# Swapping side chains on a minibinder for a Nocardioides protein

The binder covers a surface of strands, loops and a little helix, where valines and prolines lie among charged side chains and exposed backbone. That surface belongs to a pyridoxamine 5'-phosphate oxidase family protein from Nocardioides, and a 68-residue minibinder meets it with two helices. All structures and binding effects here are computed predictions, not laboratory measurements.

Target sequence: MSSASSPTDGPHMADVPGRAGPRTLPRARPDPEAEGVPVLRELDRDECERLLRRGTFGRVVLVSPRGPEIVPVNYTVVGAVVVVRTTPDGTLVRYGADRAIAFEVDVVDDAQWQGWSVVARGVGVLVTDPPAGLDRAWLRPWADGDRAVELHLPWTELTGRQVGAAWDGADALWSRRTAR

Starting binder: SLMEEAIKLIEKAIEILQELTPEAIEKKNEAKERGDDEKAERLRELMKEISASIIALFGFKNEIEKAL

Here is the predicted structure of the unmutated complex.
Amino acid sequence: MSSASSPTDGPHMADVPGRAGPRTLPRARPDPEAEGVPVLRELDRDECERLLRRGTFGRVVLVSPRGPEIVPVNYTVVGAVVVVRTTPDGTLVRYGADRAIAFEVDVVDDAQWQGWSVVARGVGVLVTDPPAGLDRAWLRPWADGDRAVELHLPWTELTGRQVGAAWDGADALWSRRTAR
Amino acid sequence: SLMEEAIKLIEKAIEILQELTPEAIEKKNEAKERGDDEKAERLRELMKEISASIIALFGFKNEIEKAL
Repeated sequence: MSSASSPTDGPHMADVPGRAGPRTLPRARPDPEAEGVPVLRELDRDECERLLRRGTFGRVVLVSPRGPEIVPVNYTVVGAVVVVRTTPDGTLVRYGADRAIAFEVDVVDDAQWQGWSVVARGVGVLVTDPPAGLDRAWLRPWADGDRAVELHLPWTELTGRQVGAAWDGADALWSRRTAR
Repeated sequence: SLMEEAIKLIEKAIEILQELTPEAIEKKNEAKERGDDEKAERLRELMKEISASIIALFGFKNEIEKAL
């Protein structure tokens, strides 16, 4: 008995205090049919950049000999560059340096049927002797003295989408998720 | 004002530098295919300098904006 069909019978696992069943009623949304279709809006570049700057983790998407790979990472934005700390011999360096790559970050609130995502695209640049700085504080060097390297993504394209509430709703979701 | 003009020029420079990285990587790959390792290394260094320059220019722009 599972169907992602009926608004009266569509439970969300993320919306399960005590693993309750499906919701009896969906929340109202501005939709011609008023039935379970969230409003999707494309974000402009400034909105994408603001959301990108506020996050702390996401995913690098790259291509290796095994095909597409998705590598979860902590990141920061320095200037107009996504920066990821990594090891010199890891997947990010081997298949992301000097290659077209993408980076994705999102926030989803299933209970409110809201969320957003941002994708940055560009060419990965390996930086082997990165300077320390406050904007990199949480990208700390390895504890045992291993040399840290950075993969930089100076993006040429930002795209993003928002589902649910207007821009203010997206900011509210982000504020709840960031602990700064 | 000169501060506002400087901000606009810096933003244009950052945009150009962001677009320059894909061009530099194409030239680096061409040099490697020809076996010109010295040119390939110079282009790799240029890519690192482009990234560093974007970061520095953005920081300078932010400091000017704070002064307004």

Every swap is in the binder. Each design is compared with the parent sequence, the best one so far.

## Q18L + F58Q

Q: What happens if helix 1 loses an amide and helix 2 gains one?

A: Predicted affinity is lower. In the parent, Q18 hydrogen-bonds to the backbone of target A80 and W155, while F58 rests against target R53 and G79. Leucine cannot make those bonds and glutamine lacks the ring, but no reliable pose emerges to show which matters.

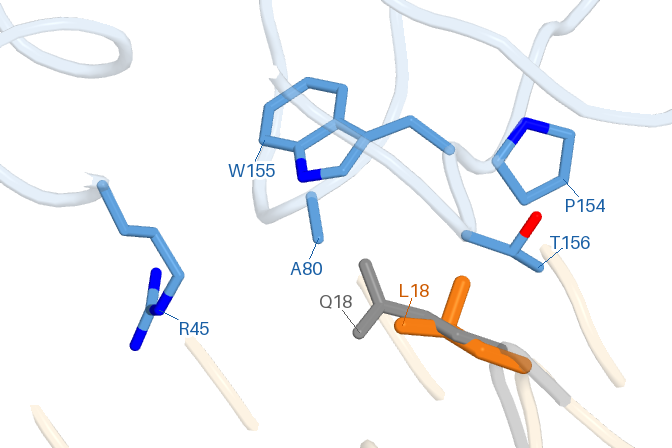
Q18L near target A80 and W155, with the old side chain gray, the new one orange and target residues blue. Here and below, any dashes link polar atoms that lie close in one sampled model; only those that persist from model to model count as bonds in the text.

## K28A + S51D

Q: How does the binder fare with a lysine removed and an acid added?

A: This is expected to hurt badly. K28 forms a salt bridge with target D98, and S51 hydrogen-bonds to target H152. Alanine cannot keep the bridge, and aspartate may be costly to bury. The variant's placement is uncertain.

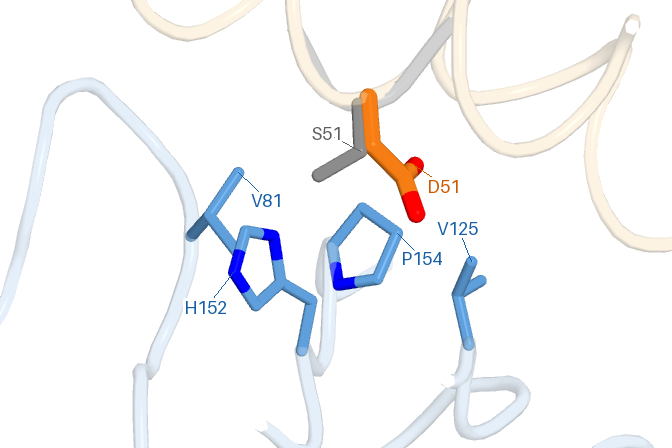
S51D, overlaid on the parent's pose, near target V125 and H152.

## Q18K + F58H

Q: Do lysine and histidine suit these positions?

A: The calculation disfavors them and finds no convincing pose. Lysine can donate hydrogen bonds to backbone but, unlike Q18, cannot accept them. Histidine offers target R53 a smaller, more polar ring.

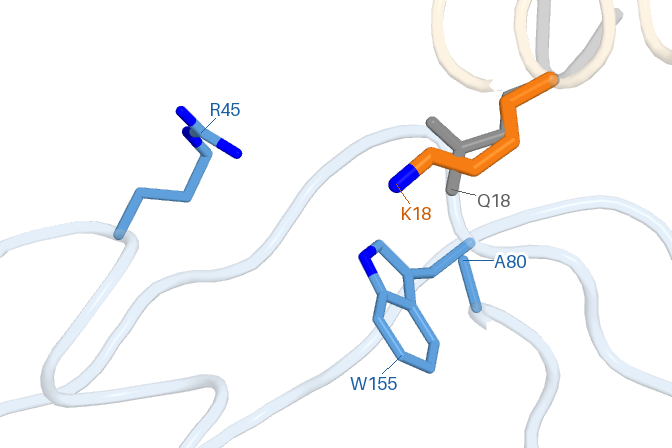
Q18K near target R45, A80 and W155.

## P22T + M47F

Q: What do threonine in helix 1 and phenylalanine in helix 2 bring?

A: They are predicted to destabilize the complex greatly. P22 lies against target V123 and T156, and M47 against target V125. A rigid ring may fit less easily than flexible methionine, though without a trustworthy pose this is conjecture.

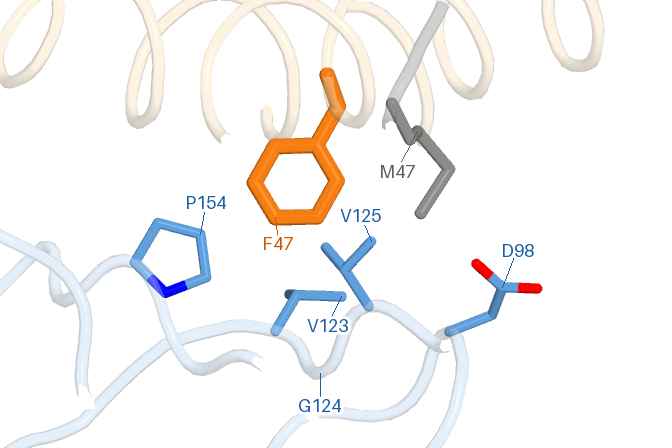
M47F near target D98, V123 and V125.

## Q18I + F58D

Q: What about a branched hydrocarbon at 18 and an acid at 58?

A: Predicted affinity is lower. Aspartate could in principle pair with target R53, but the design gives up both Q18's hydrogen bonding and F58's broad face, and it docks without confidence.

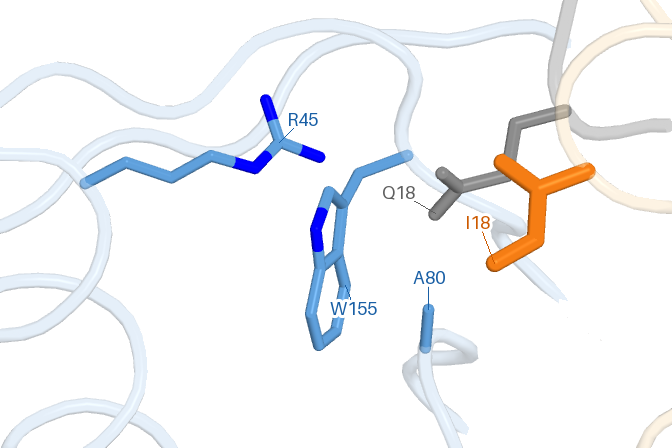
Q18I near target R45, A80 and W155.

## K28L + F58L

Q: Can leucine serve at both positions?

A: The pair is strongly disfavored by the calculation, with no dependable pose. Leucine has no charge for target D98 and no flat ring for target R53 and G79; either loss could contribute.

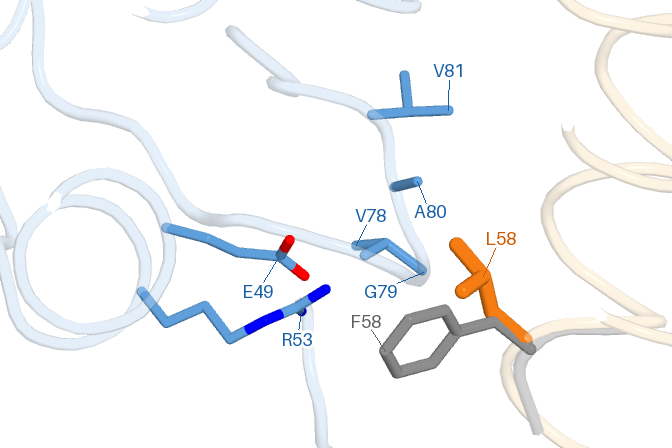
F58L, overlaid on the parent's pose, near target R53 and G79.

## T21L + S51A

Q: What follows when two hydroxyl side chains become nonpolar?

A: A large drop in affinity is predicted. T21 touches target V123 and P154, where leucine may be too long, and alanine cannot repeat S51's bond to target H152. The new arrangement remains unresolved.

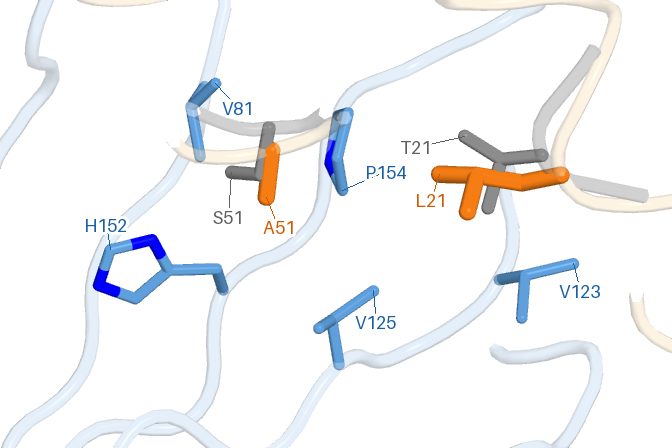
T21L and S51A near target V123, H152 and P154.

## Q18D + S51Y

Q: How do a shorter side chain at 18 and a bulkier one at 51 perform?

A: They are expected to hurt considerably, and no clear pose forms. Aspartate lacks the reach and donor group Q18 offers the target backbone, while tyrosine may crowd target H152.

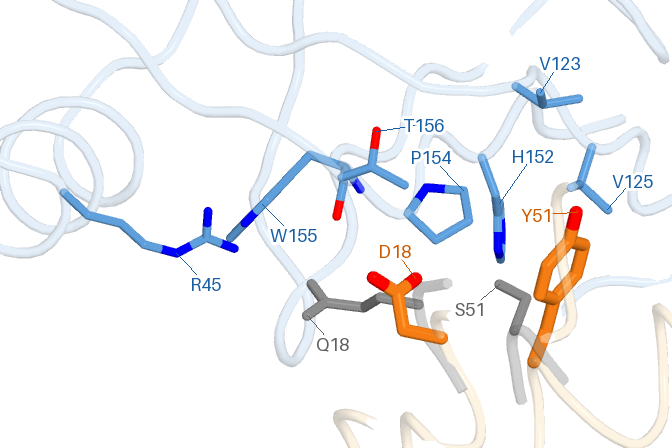
Q18D and S51Y, overlaid on the parent's pose, near target H152 and W155.

## E19H

Q: What does histidine do in place of this helix 1 glutamate?

A: It is predicted to stabilize the complex greatly. E19 only grazes target T156, whereas H19 settles against it and hydrogen-bonds to its backbone. That gain apparently outweighs lost packing between binder T21 and target P154, and between binder K28 and target D98. E19H enters the parent sequence.

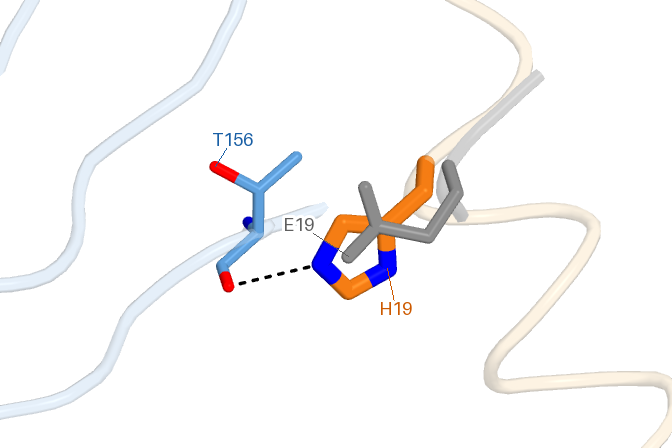
E19H beside target T156.

## Q18E + I25R

Q: Do two new charges suit helix 1?

A: Predicted affinity is much lower, and the pose is unreliable. Glutamate keeps Q18's shape but cannot donate a hydrogen bond to the target backbone. Arginine replaces I25, which touches target D98 and V123, and any attraction to that acid fails to rescue the pair.

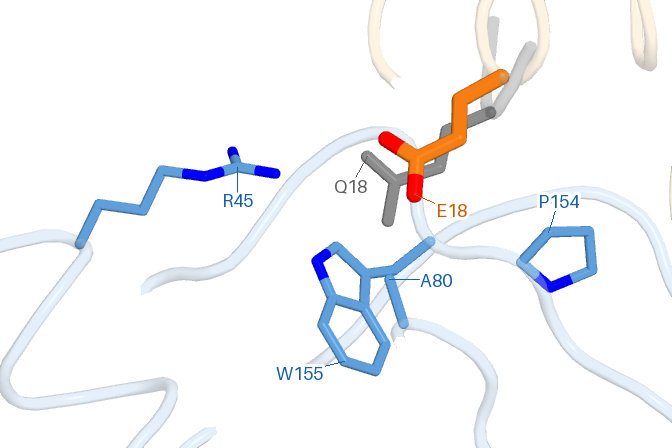
Q18E, overlaid on the parent's pose, near target A80 and W155.

## T21V + A52L

Q: What comes of adding nonpolar surface to both helices?

A: This is expected to help. Valine, shaped like threonine, keeps target V123 and regains target P154. L52 reaches target P131, where alanine had no steady contact. Both plausibly bury hydrophobic surface, so the credit cannot be divided. Both join the parent.

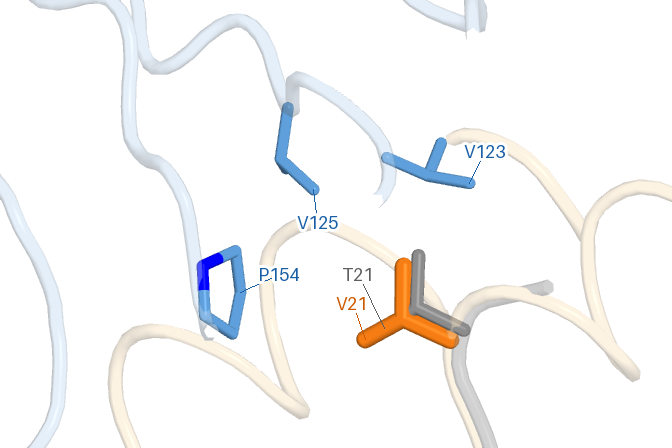
T21V near target V123, V125 and P154.

## S51W + I54L

Q: How does helix 2 respond to tryptophan and a shifted branch?

A: The calculation heavily disfavors the design and cannot place it confidently. Tryptophan may not fit where S51 meets target H152, and leucine could disturb the packing of I54 against target A80 and V81.

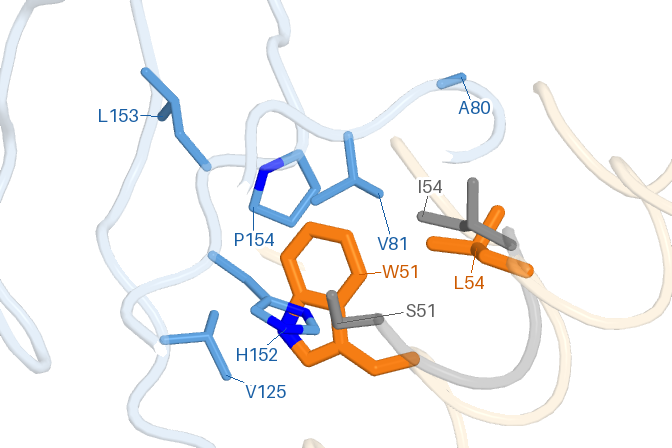
S51W and I54L, overlaid on the parent's pose, near target A80, V81 and H152.

## E15V + I25N

Q: What if one helix 1 position turns nonpolar and another polar?

A: Predicted affinity is higher. In this parent I25 touches only target D98; N25 also hydrogen-bonds to that residue's backbone and reaches target V123. Position 15 makes no lasting contact either way, though an indirect contribution remains possible. Both swaps are carried forward.

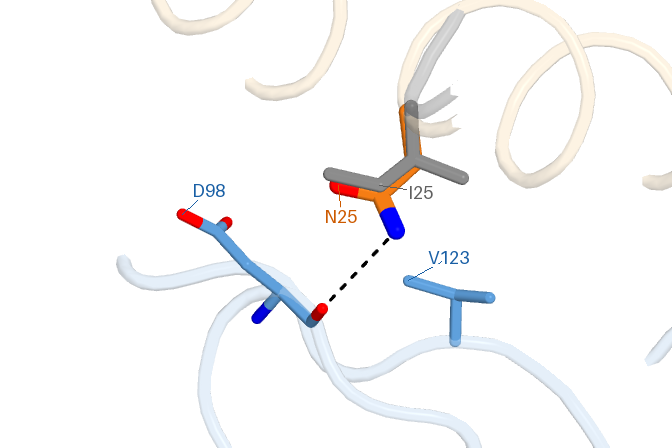
I25N beside target D98 and V123.

## K28E + I55L

Q: How does a charge reversal fare alongside a change of isomer?

A: The pair is predicted to destabilize the complex. E28 puts a negative charge near target D98, replacing the salt bridge, while L55 retains isoleucine's contacts with target V78 and V81. Binder Q18 gains packing against target A80, but binder H19 loses its backbone bond. Repulsion is a likely contributor.

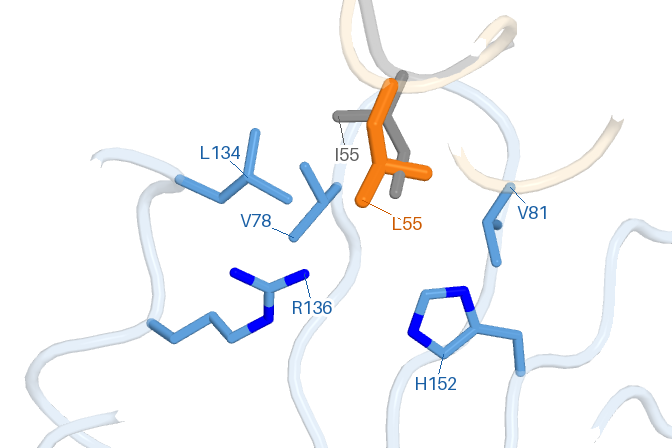
I55L near target V78, V81 and L134.

## Q18I + L52F

Q: What do isoleucine at 18 and a ring at 52 do together?

A: They are expected to hurt severely. I18 touches target T156 but forfeits the bonds to target A80 and W155, and binder H19 loses its bond too. F52 spreads from target P131 onto V127 and P130, which evidently does not compensate.

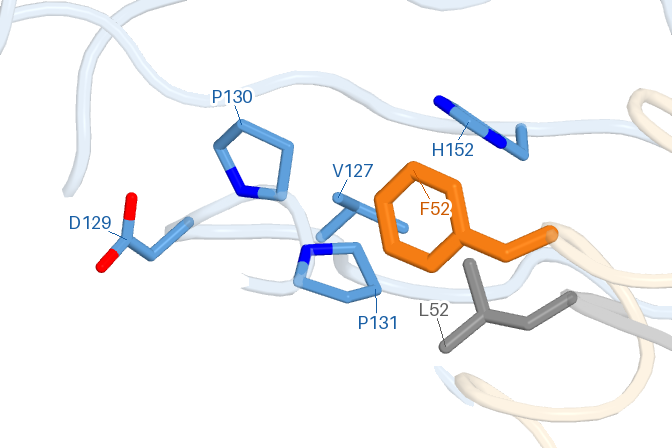
L52F near target V127, P130 and P131.

## F58Y

Q: Does a hydroxyl on this ring matter?

A: Predicted affinity is essentially unchanged. Y58 keeps the packing against target R53 and G79 and adds a hydrogen bond to R53, perhaps worth little more than bonding to water. The parent retains F58.

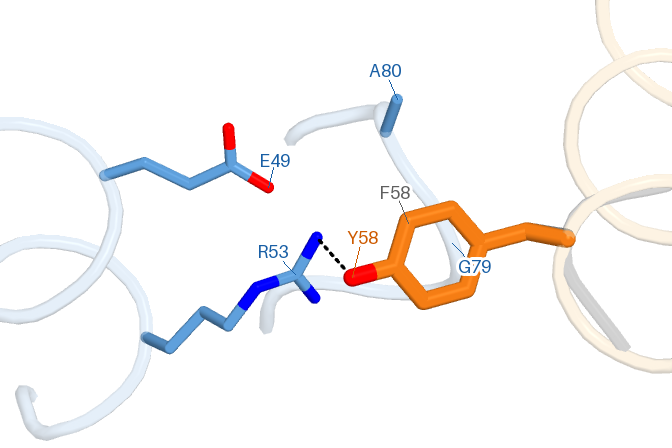
F58Y beside target R53 and G79.

## Q18R + L52F

Q: What if arginine accompanies the ring at 52?

A: The calculation strongly disfavors it. R18 contacts target A80, P154 and W155 and keeps the W155 backbone bond, but loses the A80 bond and nears the positive target R45. F52 again touches target V127, P130 and P131, and binder I55 gains target W138. Binder H19's bond disappears in both F52 designs, so the ring may share the blame.

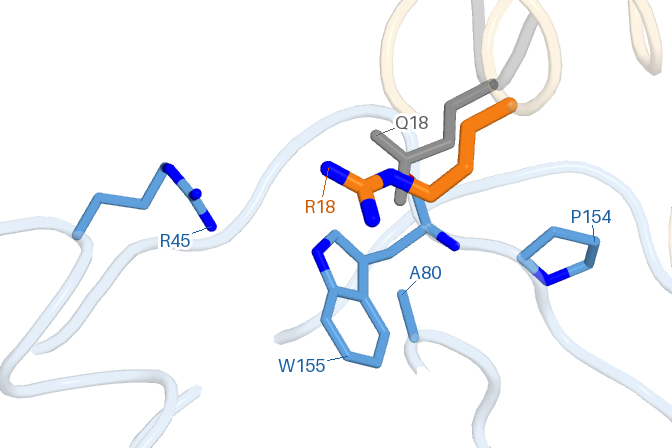
Q18R near target R45, A80 and W155.

## K48M + L52Q

Q: What happens when helix 2 trades lysine for methionine and leucine for glutamine?

A: The calculation rates it about level with the parent, which stays. M48 lies against target V127 as lysine does. Q52 only brushes target V127, P130 and P131, so either leucine's packing matters little or methionine offsets its loss.

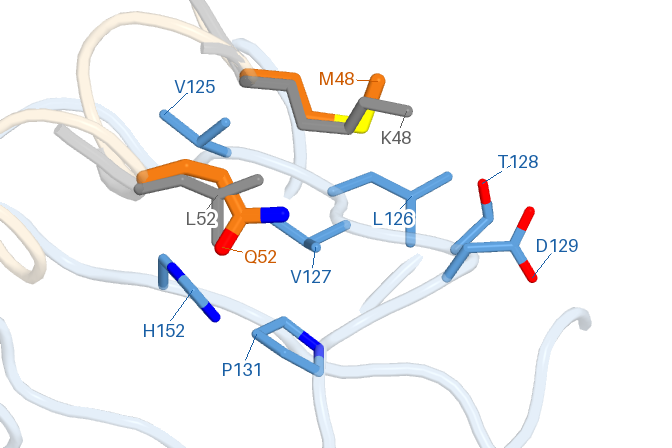
L52Q and K48M near target V127 and P131.

## The resulting binder

The best design carries E15V + E19H + T21V + I25N + A52L. Its modelled interface is confident, and its predicted affinity is far higher than the starting binder's.

Final binder: SLMEEAIKLIEKAIVILQHLVPEANEKKNEAKERGDDEKAERLRELMKEISLSIIALFGFKNEIEKAL

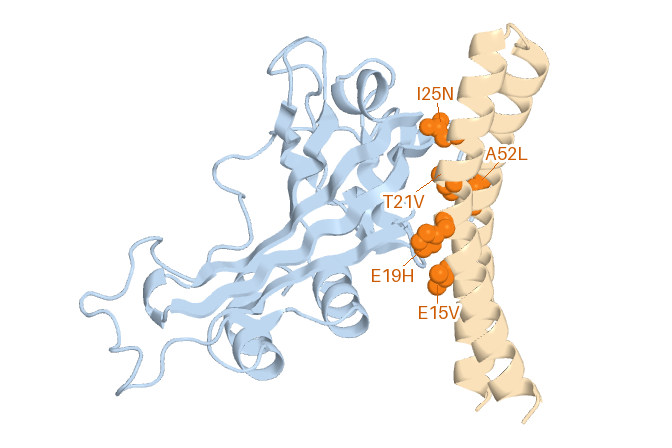
The final complex, target pale blue and binder pale orange, with side chains that differ from the start as orange spheres.

## What this target wants

The predictions favor polar side chains that bond to the target's backbone: binder Q18 to A80 and W155, H19 to T156, and N25 to D98. H19 is the only gain traced to a single swap. They also favor binder K28 opposite target D98 and a small hydroxyl, S51, beside target H152.

Around these, the calculation favors moderately sized nonpolar groups: binder V21 and P22 on target V123, M47 on target V125, and I54 and I55 on target V81. Binder position 58 suits phenylalanine or tyrosine against target R53 and G79, and binder positions 48 and 52 show some tolerance.

The predictions argue against replacing binder Q18 or S51, removing the positive charge at 28, or putting phenylalanine at 47 or 52. These warnings come from paired swaps, so individual blame is uncertain. Extra contacts alone do not ensure higher predicted affinity, especially when backbone hydrogen bonds are lost.